# Mutating a nanobody against a Haloarcula protein

The target is a halobacterial output domain-containing protein from Haloarcula.

Target sequence: MMDNTTEHTGTVQNSETIKTAIKRVIANLEGCPASKLGTLSHCVNITNLNDIVSSNPTPDEKAQSVLFSYCGYEVVVYCDRTIEVTA

Starting nanobody, numbered sequentially like the target: QVQLVESGGGSVQAGGSLRLSCAASGNTSSLILMGWFRQGPGKEREGVASISRRGGRTYYTDSVKGRFTISQDNAKNTIYLQMNSLKPEDTAMYFCAGATNLFGHSLKPSYFNYWGRGTQVTVSS

All structures and outcomes here come from computation, not from experiment.

## Trial 1: R54K

Problem: We only have budget for variants predicted to improve binding. Does R54K qualify?

Solution: It qualifies; predicted binding goes up. In the binder's CDR2, R54 lies against target E74 and hydrogen-bonds to the backbone of target G72, while its own backbone bonds to E74. Lysine keeps all of this and also reaches target A87, perhaps because its slimmer tip fits more easily. Elsewhere, binder L102 gains packing against target L67. The R54K variant becomes the current lead.

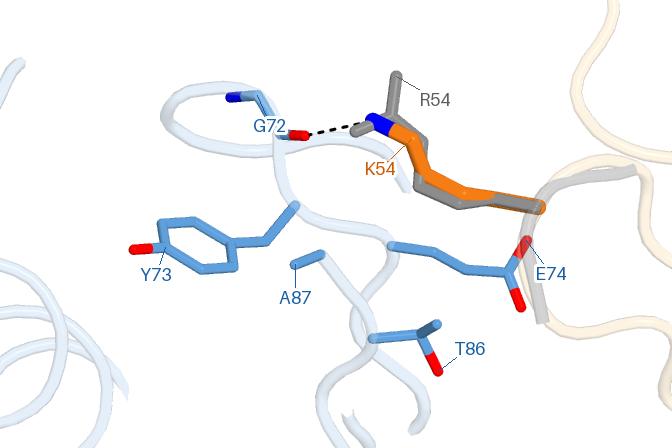
R54K beside target G72, E74 and A87, with the old side chain in gray, the new one in orange and target residues in blue. In every panel, a dashed line is a polar contact in that particular model; the text follows the consensus of the predictions, so the two can differ.

## Trial 2: R57N

Problem: How would R57N change the binder's engagement with the target?

Solution: It greatly weakens predicted engagement. In the current lead, R57 of CDR2 forms salt bridges with target E7, E74 and E84, rests on V76 and hydrogen-bonds to T86. With asparagine, no reliable complex emerges. A short, neutral side chain probably offers this acidic patch neither the reach nor the charge it needs. R57 stays.

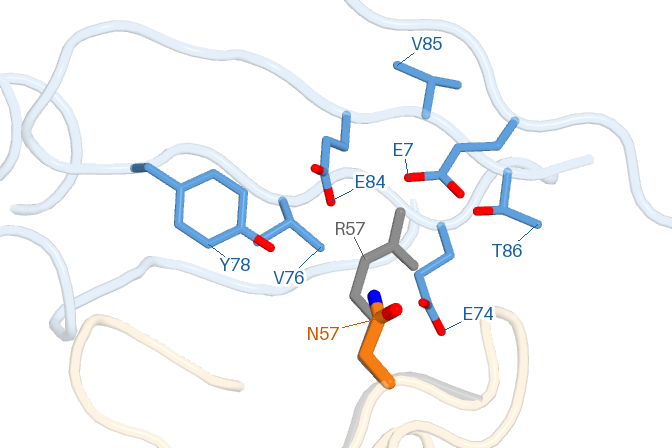
R57N laid onto the current lead's pose, near target E7, E74, V76, E84 and T86.

## Trial 3: G55L

Problem: What is the binding outcome of G55L?

Solution: A large predicted reduction. The backbone of G55, in CDR2, hydrogen-bonds to target E74, and the leucine variant cannot be placed on the target with confidence. Glycine takes little room and permits turns that other residues resist, so leucine may crowd or distort the loop. We keep G55.

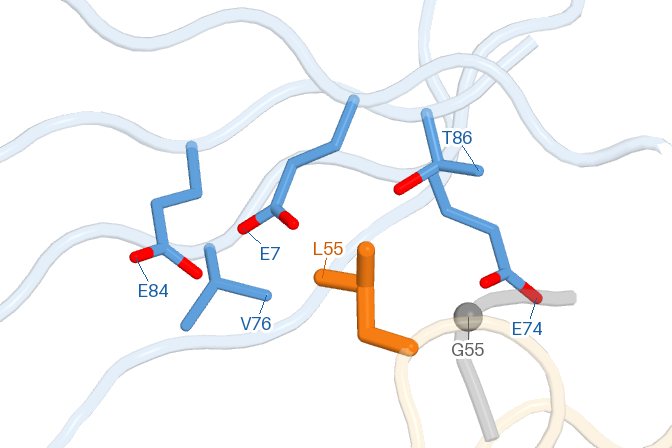
G55L with target E7, E74, V76, E84 and T86.

## Trial 4: R57Y and N101D

Problem: What do R57Y and N101D together do to affinity for the target?

Solution: They lower predicted affinity sharply. Tyrosine cannot make the salt bridges of binder R57, and aspartate puts a charge in CDR3 where N101 only grazes target C43, L67 and F68. No convincing bound arrangement is found. Either mutation could be responsible, and neither is carried forward.

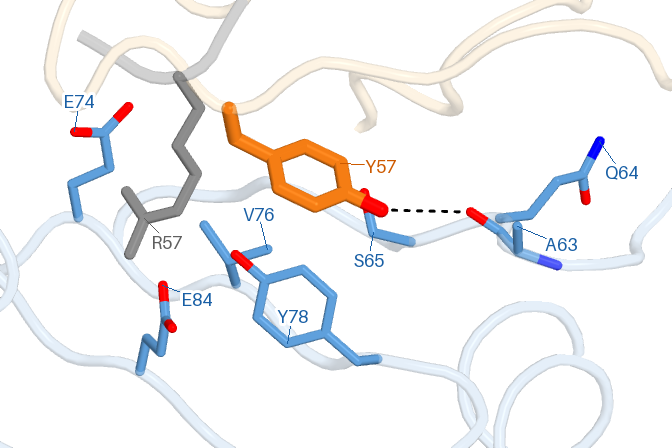
R57Y with target residues including E74, V76, Y78 and E84.

## Trial 5: I32F and R57K

Problem: Does the pair I32F and R57K earn a place in a budget reserved for improvements?

Solution: It doesn't; predicted binding falls steeply. In the current lead, I32 of CDR1 nestles against target L67, F68 and S69, while binder R57 pairs with the target's glutamates. Phenylalanine adds bulk, and lysine keeps the charge with less hydrogen-bonding capacity. The variant has no dependable docked structure, and this trial alone cannot divide the blame. The current lead stands.

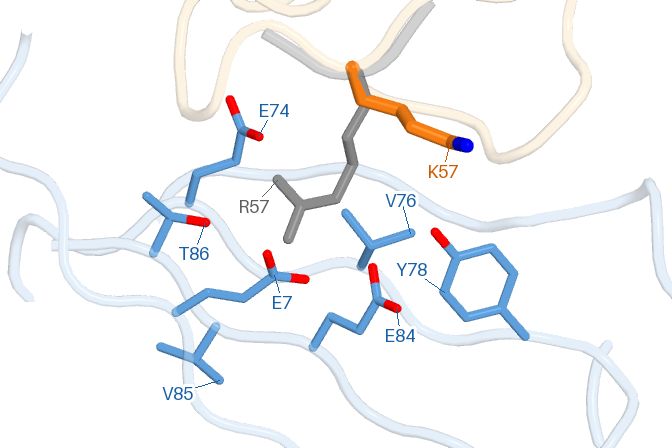
R57K superimposed on the current lead's pose, near target E7, E74, V76 and E84.

## Trial 6: S52A and G104L

Problem: How would S52A with G104L change engagement?

Solution: The pair is predicted to weaken it severely. Binder S52, in CDR2, hydrogen-bonds to target E74, and binder G104, in CDR3, bonds backbone to backbone with target S65. Alanine removes the hydroxyl, and leucine may obstruct the close approach of the main chains. Either could explain why the variant finds no clear position on the target. Both are dropped.

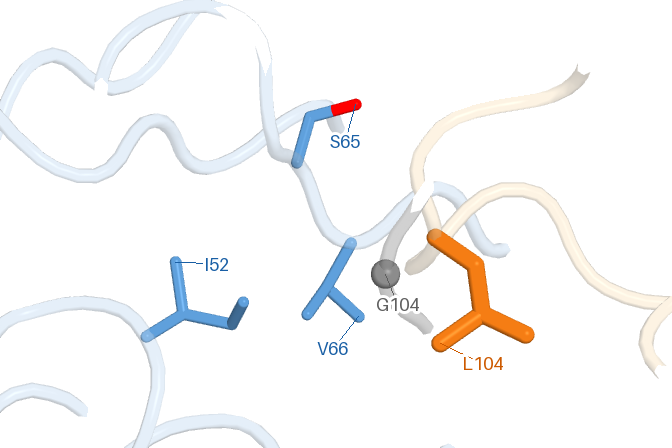
G104L laid onto the current lead's pose, beside target I52, S65 and V66.

## Trial 7: N101V and F103Y

Problem: What is the binding outcome of N101V with F103Y?

Solution: A predicted improvement. In CDR3, V101 settles against target F68, which asparagine only brushed. Binder F103 touched target N48 and V66; tyrosine retains these, adds V44 and N45, and hydrogen-bonds to the N45 backbone. Binder L33 also gains contact with target L67.

Both mutations make chemical sense: a small hydrophobic group meets an aromatic ring, and a new hydroxyl has a backbone partner within reach. Because they arrive together, neither can claim the credit alone. Both join R54K in the current lead.

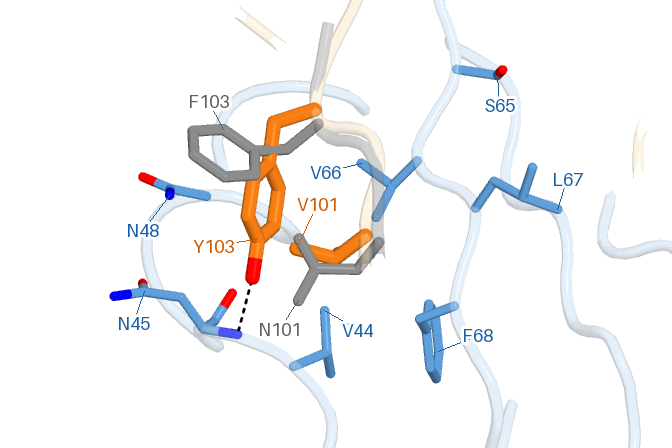
N101V and F103Y with target V44, N45, N48, V66 and F68.

## Trial 8: V101M

Problem: What does V101M do to affinity?

Solution: It lowers predicted affinity. Methionine keeps valine's contact with target F68 and extends to target V44. However, binder Y103 loses its own contact with V44, and binder L33 and L102 no longer pack against target L67. The longer side chain seems to gain its contact at its neighbours' expense. V101 remains.

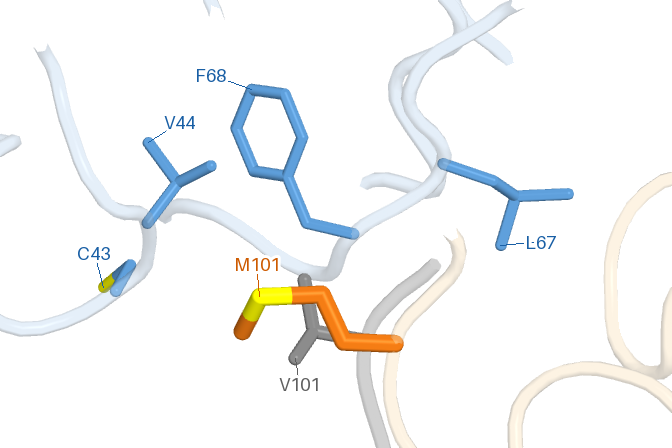
V101M with target C43, V44, L67 and F68.

## Trial 9: L102E and Y103F

Problem: If we can pay only for improvements, does L102E with Y103F qualify?

Solution: It doesn't; computed binding drops a long way. Binder L102, in CDR3, meets target L67 through both a backbone hydrogen bond and side-chain packing, while binder Y103 bonds to target N45. The variant yields no trustworthy complex. Earlier leads dock with F103, so placing a charged glutamate against hydrophobic L67 is the likelier cause, although it is not tested alone. Neither mutation is kept.

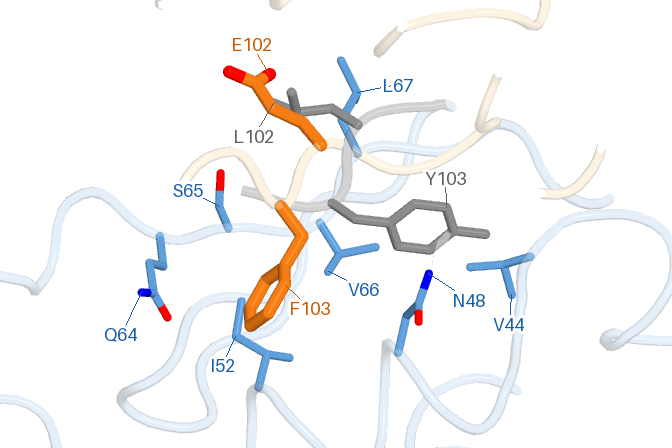
L102E and Y103F with target V44, N48, S65, V66 and L67.

## Trial 10: L102W

Problem: How would L102W change the binder's engagement?

Solution: It weakens modelled engagement greatly. Tryptophan preserves both the backbone bond and the packing with target L67, and the losses appear elsewhere. Binder L33 parts from L67, and binder Y103 loses target V44 and its hydrogen bond to target N45. The large ring plausibly shifts the surrounding loops, which suggests that size matters here as well as hydrophobicity. L102 stays.

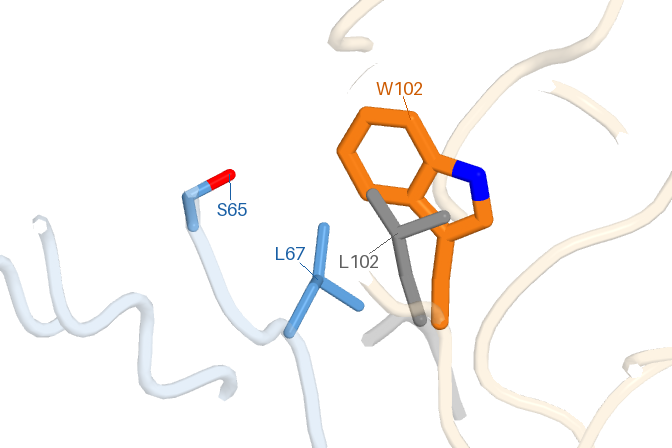
L102W beside target S65 and L67.

## Trial 11: R57K

Problem: What is the binding outcome of R57K alone?

Solution: No meaningful shift is predicted. In the current lead's model, binder R57 rests on target V76 and forms a salt bridge with E84. Lysine does the same, packs against E84 and also bridges to target E7. Compare the asparagine of trial 2: a long, positive side chain appears to be what counts. This also casts suspicion on I32F in trial 5, though the lead has changed since then. With nothing gained, R57 is retained.

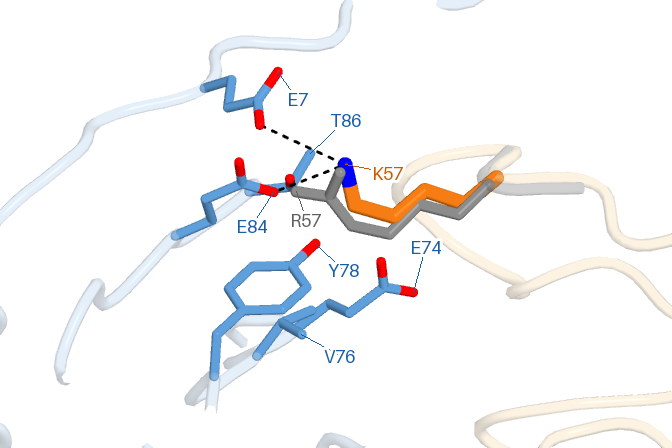
R57K with target E7, E74, V76 and E84.

## Trial 12: G104D

Problem: What does G104D do to affinity for the target?

Solution: It lowers expected affinity drastically. Binder G104 pairs its backbone with that of target S65, and with aspartate no credible binding mode remains. The G104L variant fares similarly, albeit with a second mutation, so this spot may need glycine's small size or flexibility. The current lead is unchanged.

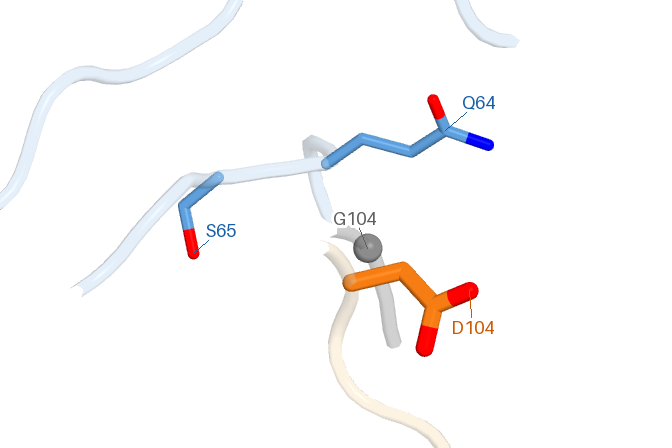
G104D beside target Q64 and S65.

## Trial 13: Y59S

Problem: Our budget still covers only improvements. Does Y59S qualify?

Solution: It does; predicted binding rises. Neither tyrosine nor serine at this CDR2 position makes lasting contact with the target, but binder H105, in CDR3, now lies against target A63 and Q64. The effect is presumably indirect, with removal of the ring perhaps letting CDR3 settle differently. Y59S enters the current lead.

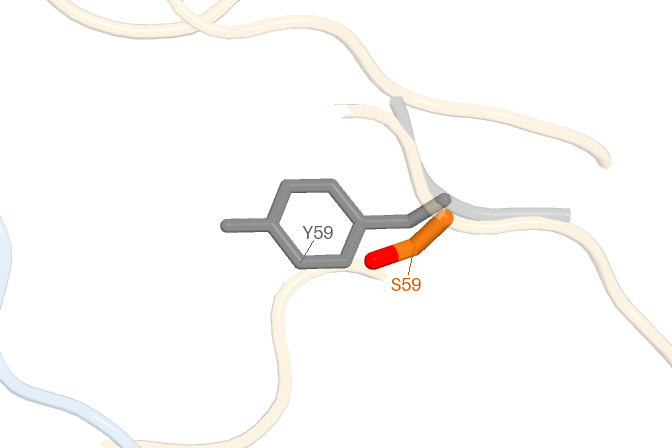
Y59S, with no target residue close enough to be drawn.

## Trial 14: Y111K

Problem: How would Y111K change engagement with the target?

Solution: It strengthens predicted engagement. This CDR3 position has no persistent contact with the target as either tyrosine or lysine, so the contacts do not explain the gain. Y111K is carried forward.

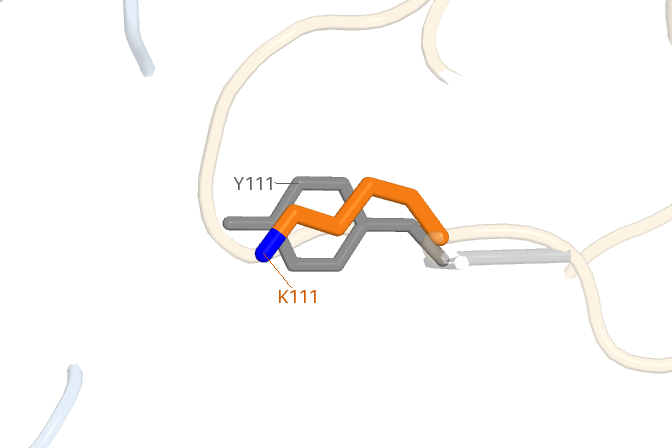
Y111K, with no target residue near enough to appear.

## Trial 15: I32W

Problem: What is the binding outcome of I32W?

Solution: A large reduction in predicted binding. In the current lead, I32 of CDR1 fits against the target's strands at L67, F68, S69 and E74. The tryptophan variant cannot be docked reliably. Together with the I32F pair, this suggests a site that accepts a compact aliphatic side chain but lacks room for an aromatic ring. I32 stays.

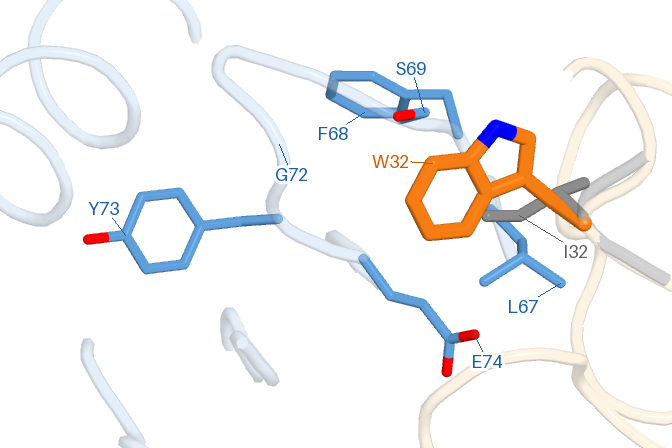
I32W overlaid on the current lead's pose, near target L67, F68, S69 and E74.

## Trial 16: Y103S

Problem: What does Y103S do to affinity?

Solution: It lowers computed affinity steeply. Binder Y103 spans target V44, N45, N48 and V66 and bonds to the N45 backbone. With serine, no well-defined complex is predicted. Serine has a hydroxyl too, but without the ring it probably can neither fill the space nor reach the same partner. Y103 is kept.

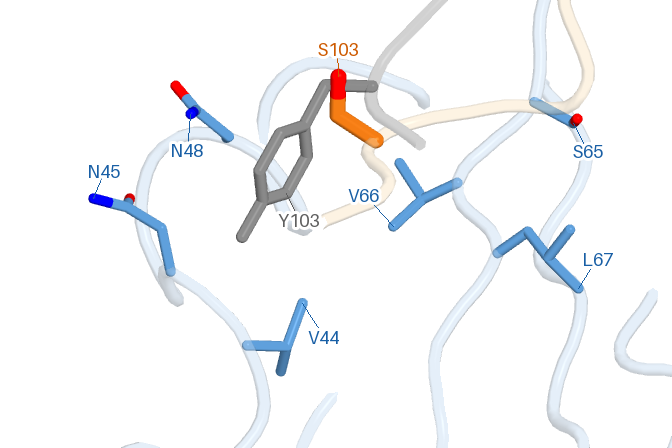
Y103S laid onto the current lead's pose, near target V44, N45, N48 and V66.

## The final design

The best design is the lead from trial 14, carrying R54K, Y59S, N101V, F103Y and Y111K. Its predicted binding is far better than that of the starting nanobody.

Final sequence: QVQLVESGGGSVQAGGSLRLSCAASGNTSSLILMGWFRQGPGKEREGVASISRKGGRTSYTDSVKGRFTISQDNAKNTIYLQMNSLKPEDTAMYFCAGATVLYGHSLKPSKFNYWGRGTQVTVSS

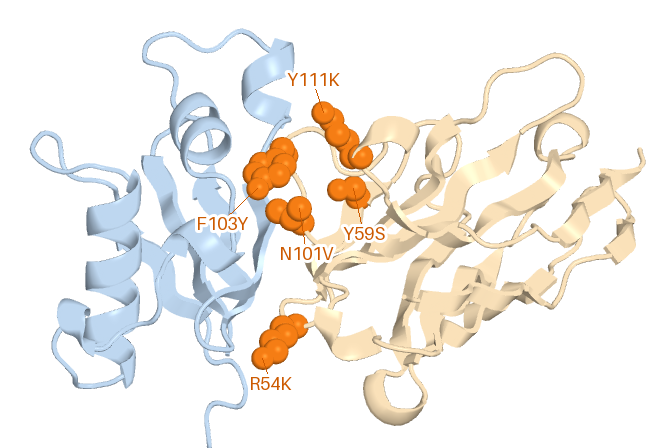
The final complex, with the target in pale blue, the binder in pale orange and the side chains that differ from the start as orange spheres.

## What does this target want from a binder?

At the target's acidic patch, the predictions favor hydrogen bonds and positive charge from CDR2. Binder S52 and the backbones of R53, K54 and G55 converge on target E74, with lysine preferred over arginine at 54. Position 57 needs a long, positive side chain to meet target E84 and nearby glutamates, and arginine and lysine serve about equally.

Along target S65 to S69, they favor backbone pairing and hydrophobic side chains of moderate size. Binder L102 and G104 bond to the main chain of target L67 and S65, while binder I32, L33 and L102 gather around L67. Binder position 103 calls for an aromatic ring against target V44, N45, N48 and V66, and the best combination tried is Y103 with V101. In the final model, binder H105 extends the interface to target D60, A63 and Q64. Binder S59 and K111 are favored too, despite making no steady contact.

The predictions argue against removing the charge at binder position 57, replacing the glycines at 55 and 104, adding bulk at 32, 101 or 102, and losing the ring at 103. A negative charge at 102 is probably best avoided as well.